# Reading a Nanobody Interface on the Translation Inhibitor RaiA, One Variant at a Time

Asp70 was the only acidic residue in the patch studied here. It lay in a loop of the ribosome-associated translation inhibitor RaiA from a Lentisphaerota bacterium, beside the helix residues Met71 and Met72. Around it were Leu16 on another helix, the strand residues Met43, Phe47 and Tyr48, and two loops, one holding His9 to Ile12 and the other Gly45 and Pro46. The patch was therefore largely apolar, with a few polar groups to satisfy. RaiA-family proteins bind ribosomes and restrain translation.

Target sequence (possibly one domain of the protein): MPVEVTVRHLNISDTLQKYAQEKSSKLIEKFPAIEFVKVVLDMDGPFYTVAVSVQGGHGATVESNHKDSDMMAAINAAFDKAEAQLRKNAQRRHEVRP

The binder was a nanobody, a single antibody domain that contacts its target mainly through three loops, CDR1 to CDR3. Its residues are numbered sequentially along the chain.

Starting binder sequence: QVQLQESGGGLVQAGGSLRLSCAASGNTSSLDLMGWYRQAPGKEREFVAAIRRSGTIYYADSVKGRFTISRDNAKNTVYLQMNSLKPEDTAVYYCASIDQQYWGQGTQVTVSS

Predicted complex (target, then binder):
């Protein structure tokens, strides 16, 4: 399984968990060198935290996190940060996977 | 399933006070982190205050010293005492079970100058 979504200290809807899974799958579609994506949905005091850990070859290894008072915003921001890092890494390496 | 019902909102002059209540009903035994958010027109929803069943309390910087959150675990009710109200506090106030993702319908607080 190339995607793992873990929920800690929270009870969230199946819809939100599925959303995090779909964001992970879309990231893998954009960057085929990704081998594994781990998403941790957690809390820090009254705030939601989302950590995205991407593992792969050819520079497809990044970590991102975001904290927000809104869970959807936290998910979106963490994935946007991860994607931006992956694009930056790919341009620096000049390596493209077919 | 948990239902949250806010009450106590209304119109008040600047410098005045209001006390909001949030009554929880249904399967309330799992509720731990309860609190209040607010949303003014055209702005994003922001955190106001939260309290755990254990009594640990959190406040946003903008309300610290003016607002007091408390809870009565026997009644499954959370309170927000709002003192020294400012026009900037005008918003719809939402009660939430933050860790369980239950939300109330909101109660309007309007602070006139």
């Amino acid at each position: 399984m190339p995607v793992e979504v873990t929920v800690r200290h929270l009870n969230i809807s199946d819809t939100l968990q599925k959303y995090a899974q779909e964001k992970s799958s879309k990231l893998i579609e954009k960057f085929p060198a990704i081998e594994f994506v781990k998403v941790v949905l957690d809390m820090d005091g009254p705030f939601y935290t989302v950590a995205v850990s991407v593992q792969g070859g050819h520079g497809a290894t990044v970590e991102s996190n975001h904290k927000d008072s809104d869970m959807m915003a936290a998910i979106n921001a963490a994935f946007d940060k991860a994607e931006a890092q992956l694009r930056k890494n790919a341009q620096r390496r000049h390596e493209v996977r077919p | 399933q948990v239902q949250l019902q806010e009450s106590g909102g209304g119109l008040v002059q600047a410098g005045g006070s209001l006390r909001l209540s949030c009554a929880a009903s249904g399967n309330t035994s799992s509720l731990d982190l309860m609190g209040w958010y607010r949303q003014a027109p055209g702005k994003e929803r922001e955190f106001v205050a939260a309290i755990r069943r254990s009594g640990t309390i959190y406040y946003a910087d903008s309300v610290k010293g003016r607002f007091t959150i408390s809870r009565d675990n026997a009644k499954n009710t959370v309170y927000l005492q709002m003192n020294s109200l400012k026009p900037e506090d005008t918003a719809v106030y939402y009660c939430a079970s933050i860790d369980q993702q239950y939300w109330g319908q909101g109660t309007q607080v309007t602070v006139s100058s």

In the starting model, the binder's framework residue Arg45 formed a salt bridge with Asp70, and Phe47 packed against Pro46. Leu33 in CDR1 met Met43, while Tyr58 in CDR2 covered Gly45 and Pro46. CDR3 supplied Ile98 to Gln101, facing Asn11 and Tyr48.

All structures and binding changes described here were computed; none was measured. Each variant was compared with the baseline, the best design so far.

## 1. R52L and Y58F

Both mutations fell in CDR2. The binder's Arg52 only grazed Gly45, whereas Tyr58 packed against Gly45 and Pro46. The variant was predicted to bind more weakly, so the baseline stayed unchanged. Its new side chains had no pose reliable enough to read contacts from. Y58F removed a polar hydroxyl and R52L a positive charge; either loss may have mattered.

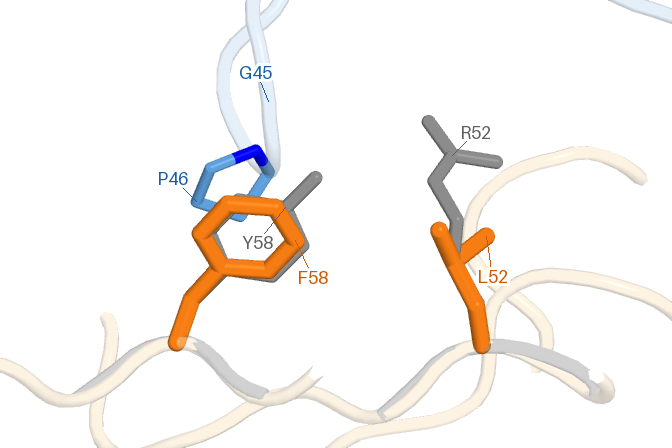
R52L and Y58F are shown near the target's Gly45 and Pro46, modelled on the earlier pose, with old side chains gray, new ones orange and target residues blue. Dashes in these pictures mark polar contacts in a single prediction; some don't hold up in repeat predictions, and the text doesn't count them.

## 2. D99E and Q101N

These mutations were in CDR3. Asp99 paired with the target's Asn11, backbone to backbone, and Gln101 hydrogen-bonded to Tyr48 and packed against it. The variant was inferior by the score, and the baseline was kept. The new contacts could not be resolved. Asn is shorter than Gln, so N101 may have reached Tyr48 less well, but D99E changed at the same time.

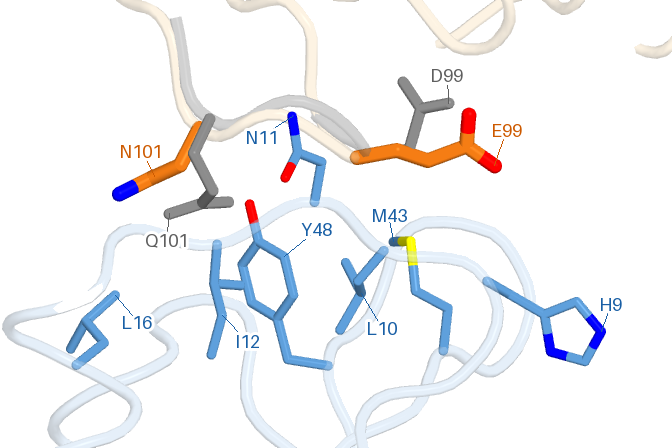
D99E and Q101N are modelled on the earlier pose, near target residues including Asn11, Met43 and Tyr48.

## 3. L33F and Y58F

L33F altered the CDR1 residue that packed on Met43; Y58F again altered the CDR2 residue over Gly45 and Pro46. Predicted affinity fell, and neither mutation was carried forward. Without a dependable pose, the cause stayed open. The bulkier Phe33 may have fitted poorly, or the hydroxyl of Tyr58 may have been missed.

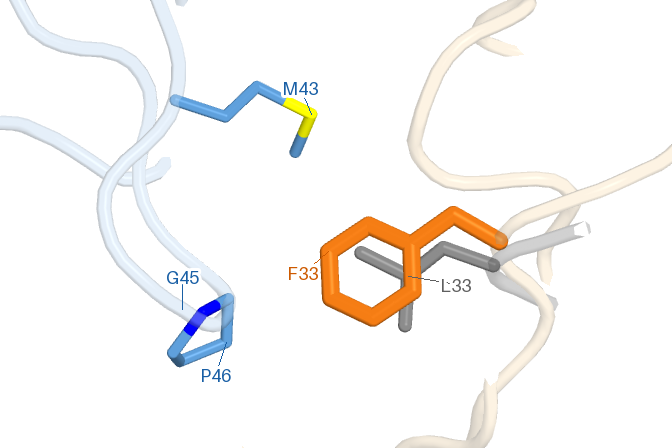
L33F is shown beside the target's Met43, Gly45 and Pro46.

## 4. I98F and D99Q

Here two neighbors in CDR3 changed. Ile98 packed on Tyr48 and hydrogen-bonded to it through its own backbone, while Asp99 paired with Asn11, backbone to backbone. The variant was predicted to bind more tightly, and both mutations entered the baseline.

Both backbone interactions survived. Phe98 now packed on Pro46, and Gln99 on Leu10 and Met43. Elsewhere, Leu33 gained contact with Pro46, the side chain of Tyr37 hydrogen-bonded to the backbone of Ser69, and Gln101 exchanged its hydrogen bond to Tyr48 for one to the backbone of Asn11. A larger aromatic ring and an uncharged residue probably suited these apolar neighbors, though the two effects were not separated.

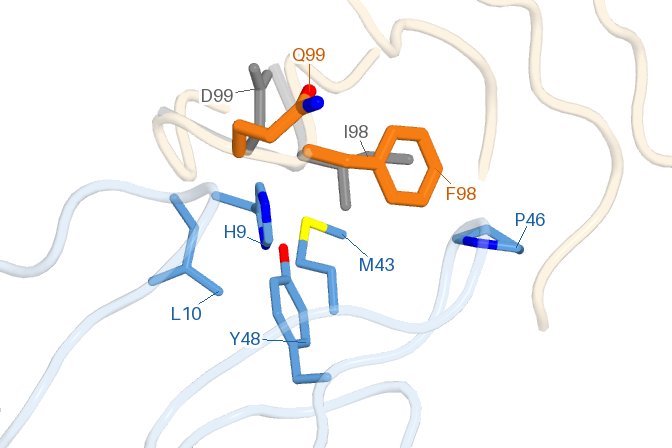
I98F and D99Q are shown with the target's Leu10, Met43, Pro46 and Tyr48.

## 5. L33V and A50P

Leu33 now packed on Pro46, and Ala50 in CDR2 made only marginal contact with the same residue. The variant was far inferior by the score, leaving the baseline as it was. Its contacts could not be read with any certainty. Val is smaller than Leu and may have covered Pro46 less fully, while proline is rigid and could have disturbed CDR2.

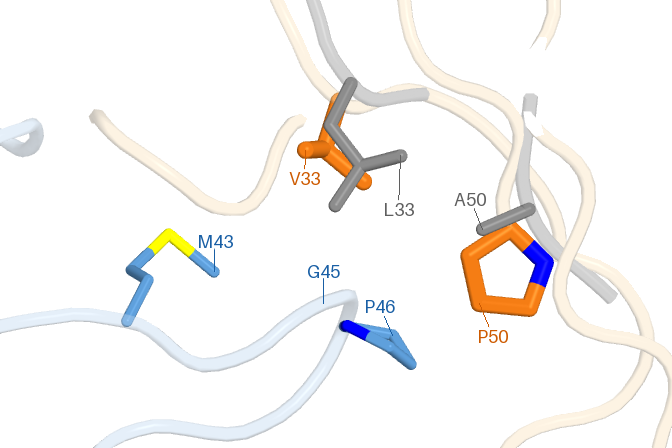
L33V and A50P are modelled on the earlier pose, near the target's Met43, Gly45 and Pro46.

## 6. Q99G and Q101N

Gln99 packed on Leu10 and Met43 besides its backbone pairing with Asn11; Gln101 hydrogen-bonded to the backbone of Asn11 and packed on Tyr48. Predicted affinity fell steeply, so both Gln residues remained. The replacements had no trustworthy pose. Glycine has no side chain with which to cover Leu10 and Met43, a plausible part of the loss.

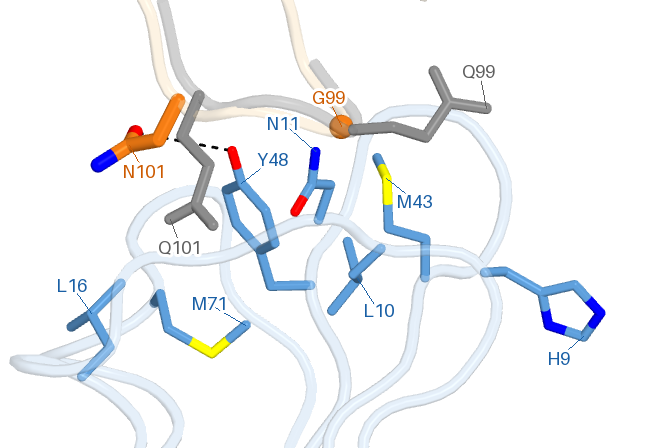
Q99G and Q101N are shown near target residues including Leu10, Asn11, Met43 and Tyr48.

## 7. Q99E and Q101W

The same two positions changed again, with the same starting contacts: Leu10, Met43 and Asn11 for Gln99, Asn11 and Tyr48 for Gln101. This variant was predicted to bind much more weakly, and the baseline held. No new contacts could be assigned. Q99E placed a negative charge near apolar side chains, which may have been costly; whether Trp101 helped or hurt could not be told.

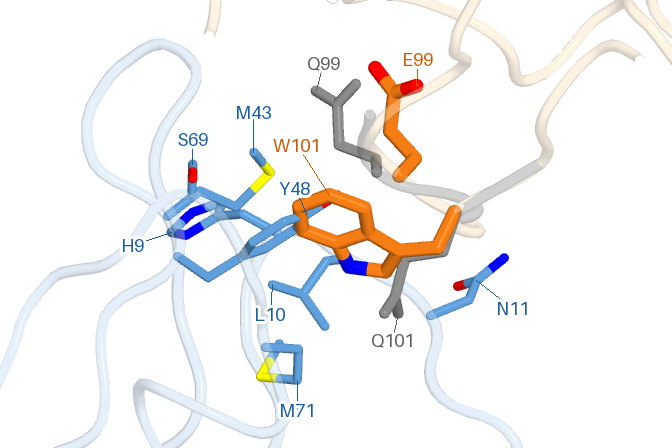
Q99E and Q101W are modelled on the earlier pose, near target residues including Leu10, Met43 and Tyr48.

## 8. R52M and Q100N

Both residues sat at the margin: Arg52 grazed Gly45, and Gln100 grazed Asn11. Even so, predicted affinity dropped by a large margin, and the baseline did not change. The variant's contacts were unresolved, and such slight earlier contacts do not explain so large a fall.

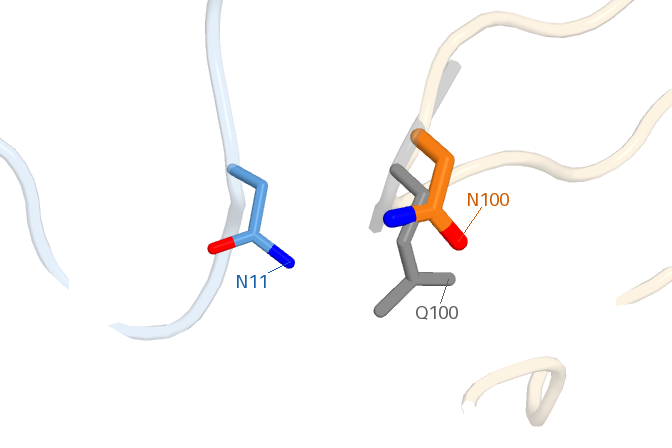
Q100N is shown beside the target's Asn11.

## 9. S30L and Q101F

Ser30 in CDR1 had no steady contact with the target. Gln101 hydrogen-bonded to the backbone of Asn11 and packed on Tyr48. The variant was far superior by the score, and both mutations joined the baseline.

Leu30 merely grazed Asn11, but Phe101 packed against Leu16, Tyr48, Asp70 and Met71. The broad apolar contact of Phe101 is the likelier reason, although S30L was not tested alone.

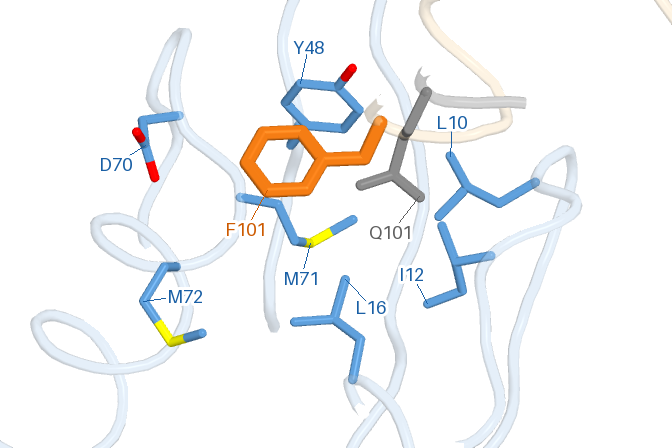
Q101F is shown among target residues including Leu16, Tyr48, Asp70 and Met71.

## 10. L30W and F101Y

Leu30 barely met Asn11, while Phe101 packed on Leu16, Tyr48, Asp70 and Met71. With both changed, predicted affinity rose again, and Trp30 and Tyr101 became part of the baseline.

Trp30 now packed on Leu10 and Asn11. Tyr101 kept all of Phe101's packing and added a hydrogen bond to Asp70. More aromatic surface at one position and a polar hydroxyl at the other probably helped, in unknown proportions.

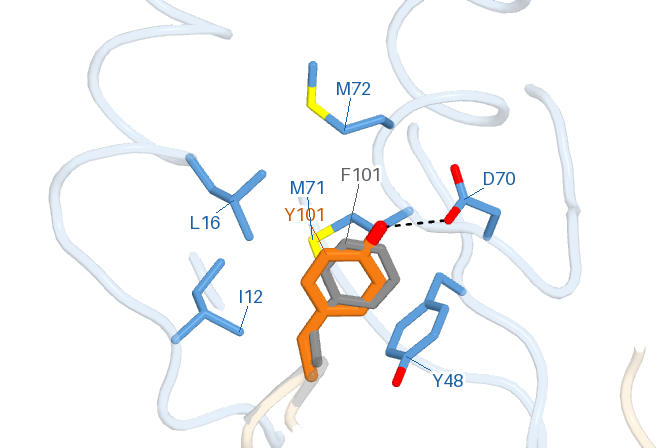
F101Y is shown with target residues including Leu16, Tyr48, Asp70 and Met71.

## 11. A50V and Y101S

Ala50 touched Pro46 only lightly. Tyr101 packed on Leu16, Tyr48, Asp70 and Met71 and hydrogen-bonded to Asp70. The variant was predicted to bind far more weakly, so neither mutation was kept. No reliable new contacts emerged. Serine keeps a hydroxyl but lacks the ring, and lost packing is a reasonable suspicion.

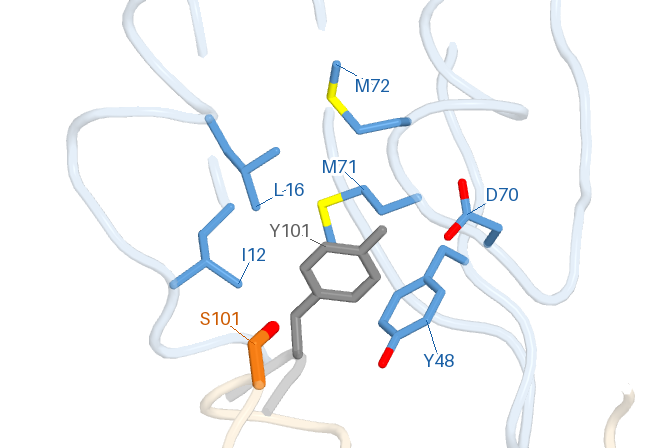
Y101S is modelled on the earlier pose, near target residues including Leu16, Tyr48 and Asp70.

## 12. W30T and Y58I

Trp30 packed on Leu10 and Asn11, and Tyr58 on Gly45 and Pro46. Changing both made the variant far inferior by the score; the baseline stood.

Thr30 only skimmed Asn11, and Ile58 kept Pro46 but lost Gly45. The binder's Phe47 did gain contact with the target's Phe47. The loss of two aromatic rings, with the contacts they made, probably outweighed that gain.

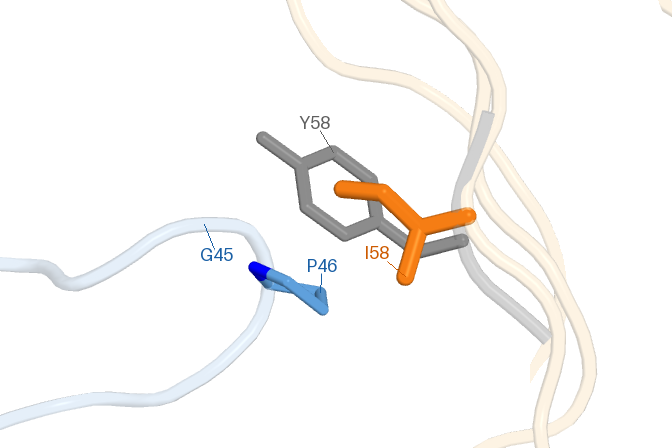
Y58I is shown beside the target's Gly45 and Pro46.

## 13. L33A and Y101R

Leu33 packed on Pro46, and Tyr101 held its packing group and its hydrogen bond to Asp70. Predicted affinity fell sharply, and the baseline was retained. The new contacts were unclear. Arg could in principle attract the acidic Asp70, but it lacks an aromatic ring, and Ala33 offered less apolar surface.

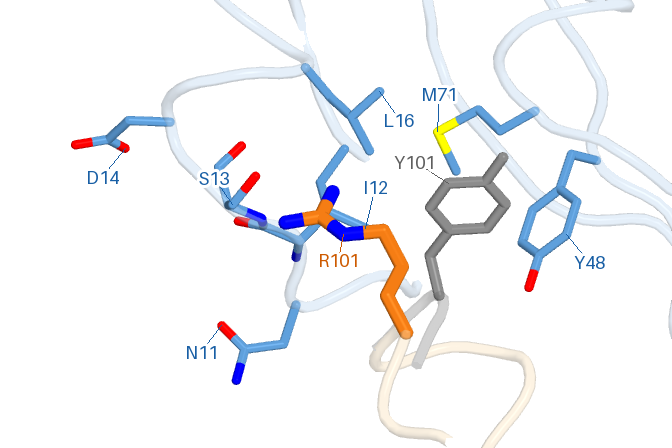
Y101R is modelled on the earlier pose, near target residues including Leu16, Tyr48 and Met71.

## 14. L33D and Y101V

The same pair of residues changed, Leu33 over Pro46 and Tyr101 among Leu16, Tyr48, Asp70 and Met71. The variant was predicted to bind much more weakly, and was set aside. Again its pose was too uncertain to interpret. A charged Asp33 would suit Pro46 poorly, and Val101 has neither ring nor hydroxyl.

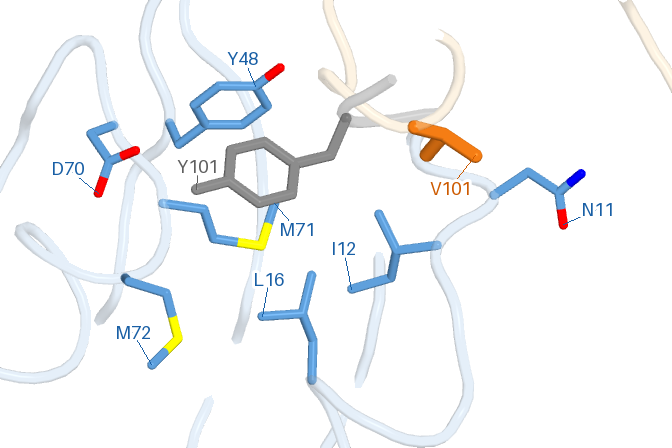
Y101V is modelled on the earlier pose, near target residues including Leu16, Tyr48, Asp70 and Met71.

## 15. W30Y and Y101F

Trp30 touched Leu10 and Asn11; Tyr101 combined packing with a hydrogen bond to Asp70. Replacing each with another aromatic residue still gave a large predicted loss of affinity, and the baseline remained.

Tyr30 kept Asn11 but lost Leu10. Phe101 kept its packing but lost the hydrogen bond. Those two losses may account for the result, though their shares are unknown.

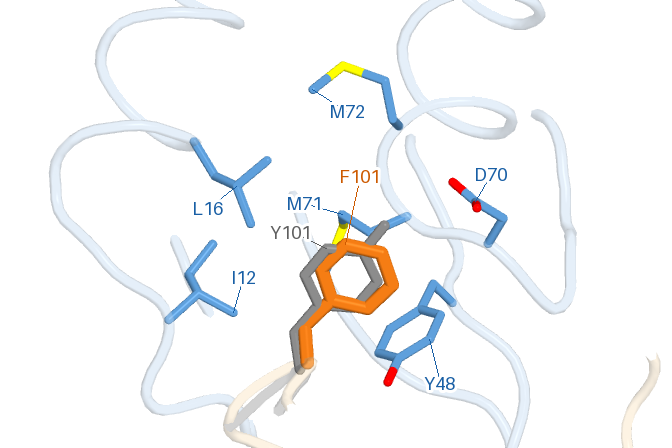
Y101F is shown with target residues including Leu16, Tyr48, Asp70 and Met71.

## 16. Q99V and Y101L

Gln99 paired with Asn11 through the backbone and packed on Met43, while Tyr101 made its usual packing contacts and hydrogen bond. The variant was far inferior by the score, and the baseline was unchanged. Its new contacts could not be established. Leu101 is apolar but has neither ring nor hydroxyl, which may have contributed; the effect of Val99 is unclear.

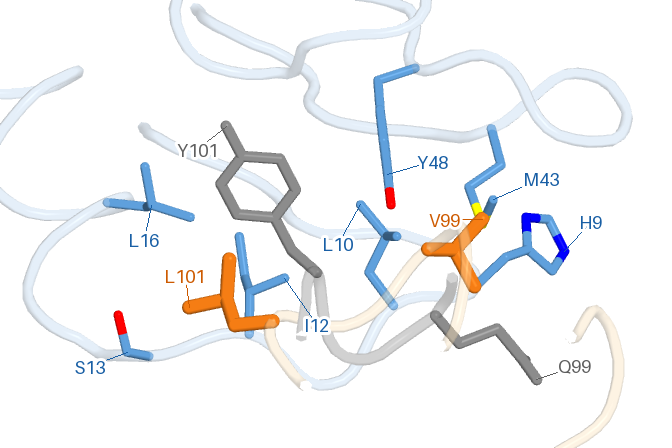
Q99V and Y101L are modelled on the earlier pose, near target residues including Leu10, Leu16, Met43 and Tyr48.

## The best design

The best design came from variant 10. It carried S30W, I98F, D99Q and Q101Y relative to the start, and was predicted to bind far more tightly than the starting binder.

Final binder sequence: QVQLQESGGGLVQAGGSLRLSCAASGNTSWLDLMGWYRQAPGKEREFVAAIRRSGTIYYADSVKGRFTISRDNAKNTVYLQMNSLKPEDTAVYYCASFQQYYWGQGTQVTVSS

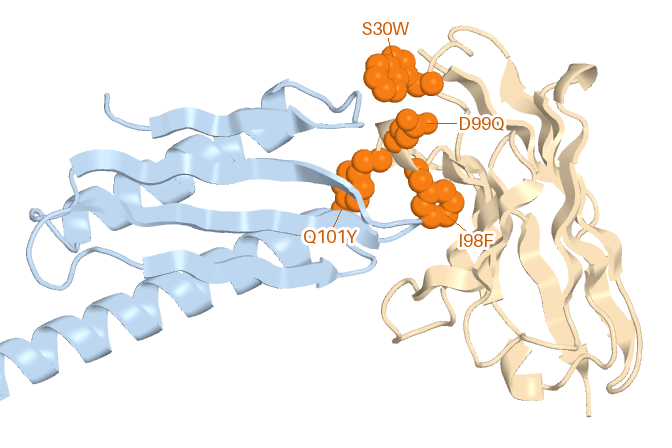
The whole final complex is shown with the target pale blue, the binder pale orange and the changed side chains as orange spheres.

## What this target wants from a binder

The predictions favored an aromatic residue at binder position 101, set among Leu16, Tyr48, Asp70 and Met71. Tyr was the best found there, offering both a ring and a hydrogen bond to Asp70. Phe also did well when it replaced Gln. Ser, Arg, Val and Leu all appeared in much weaker variants, but always with a second mutation.

At position 30, a large aromatic residue was favored, with Trp reaching Leu10 and Asn11. At 98, Phe served well against Pro46, and at 99, neutral Gln suited Met43 while its backbone paired with Asn11. Gly, Glu and Val at 99 accompanied large losses, again never alone.

Around Pro46, the safest reading is to keep the apolar Leu33 and Phe47 and the aromatic Tyr58; no substitution tried at 33 or 58 came with a gain. Arg45, never varied, held its salt bridge with Asp70, and Tyr37 its hydrogen bond to the backbone of Ser69.

The predictions advise against charge facing Pro46, small side chains where rings pack, and casual changes at Ala50, Arg52 or Gln100, whose slight contacts did not foretell the losses seen. Because mutations came in pairs, testing them singly would be the natural next step.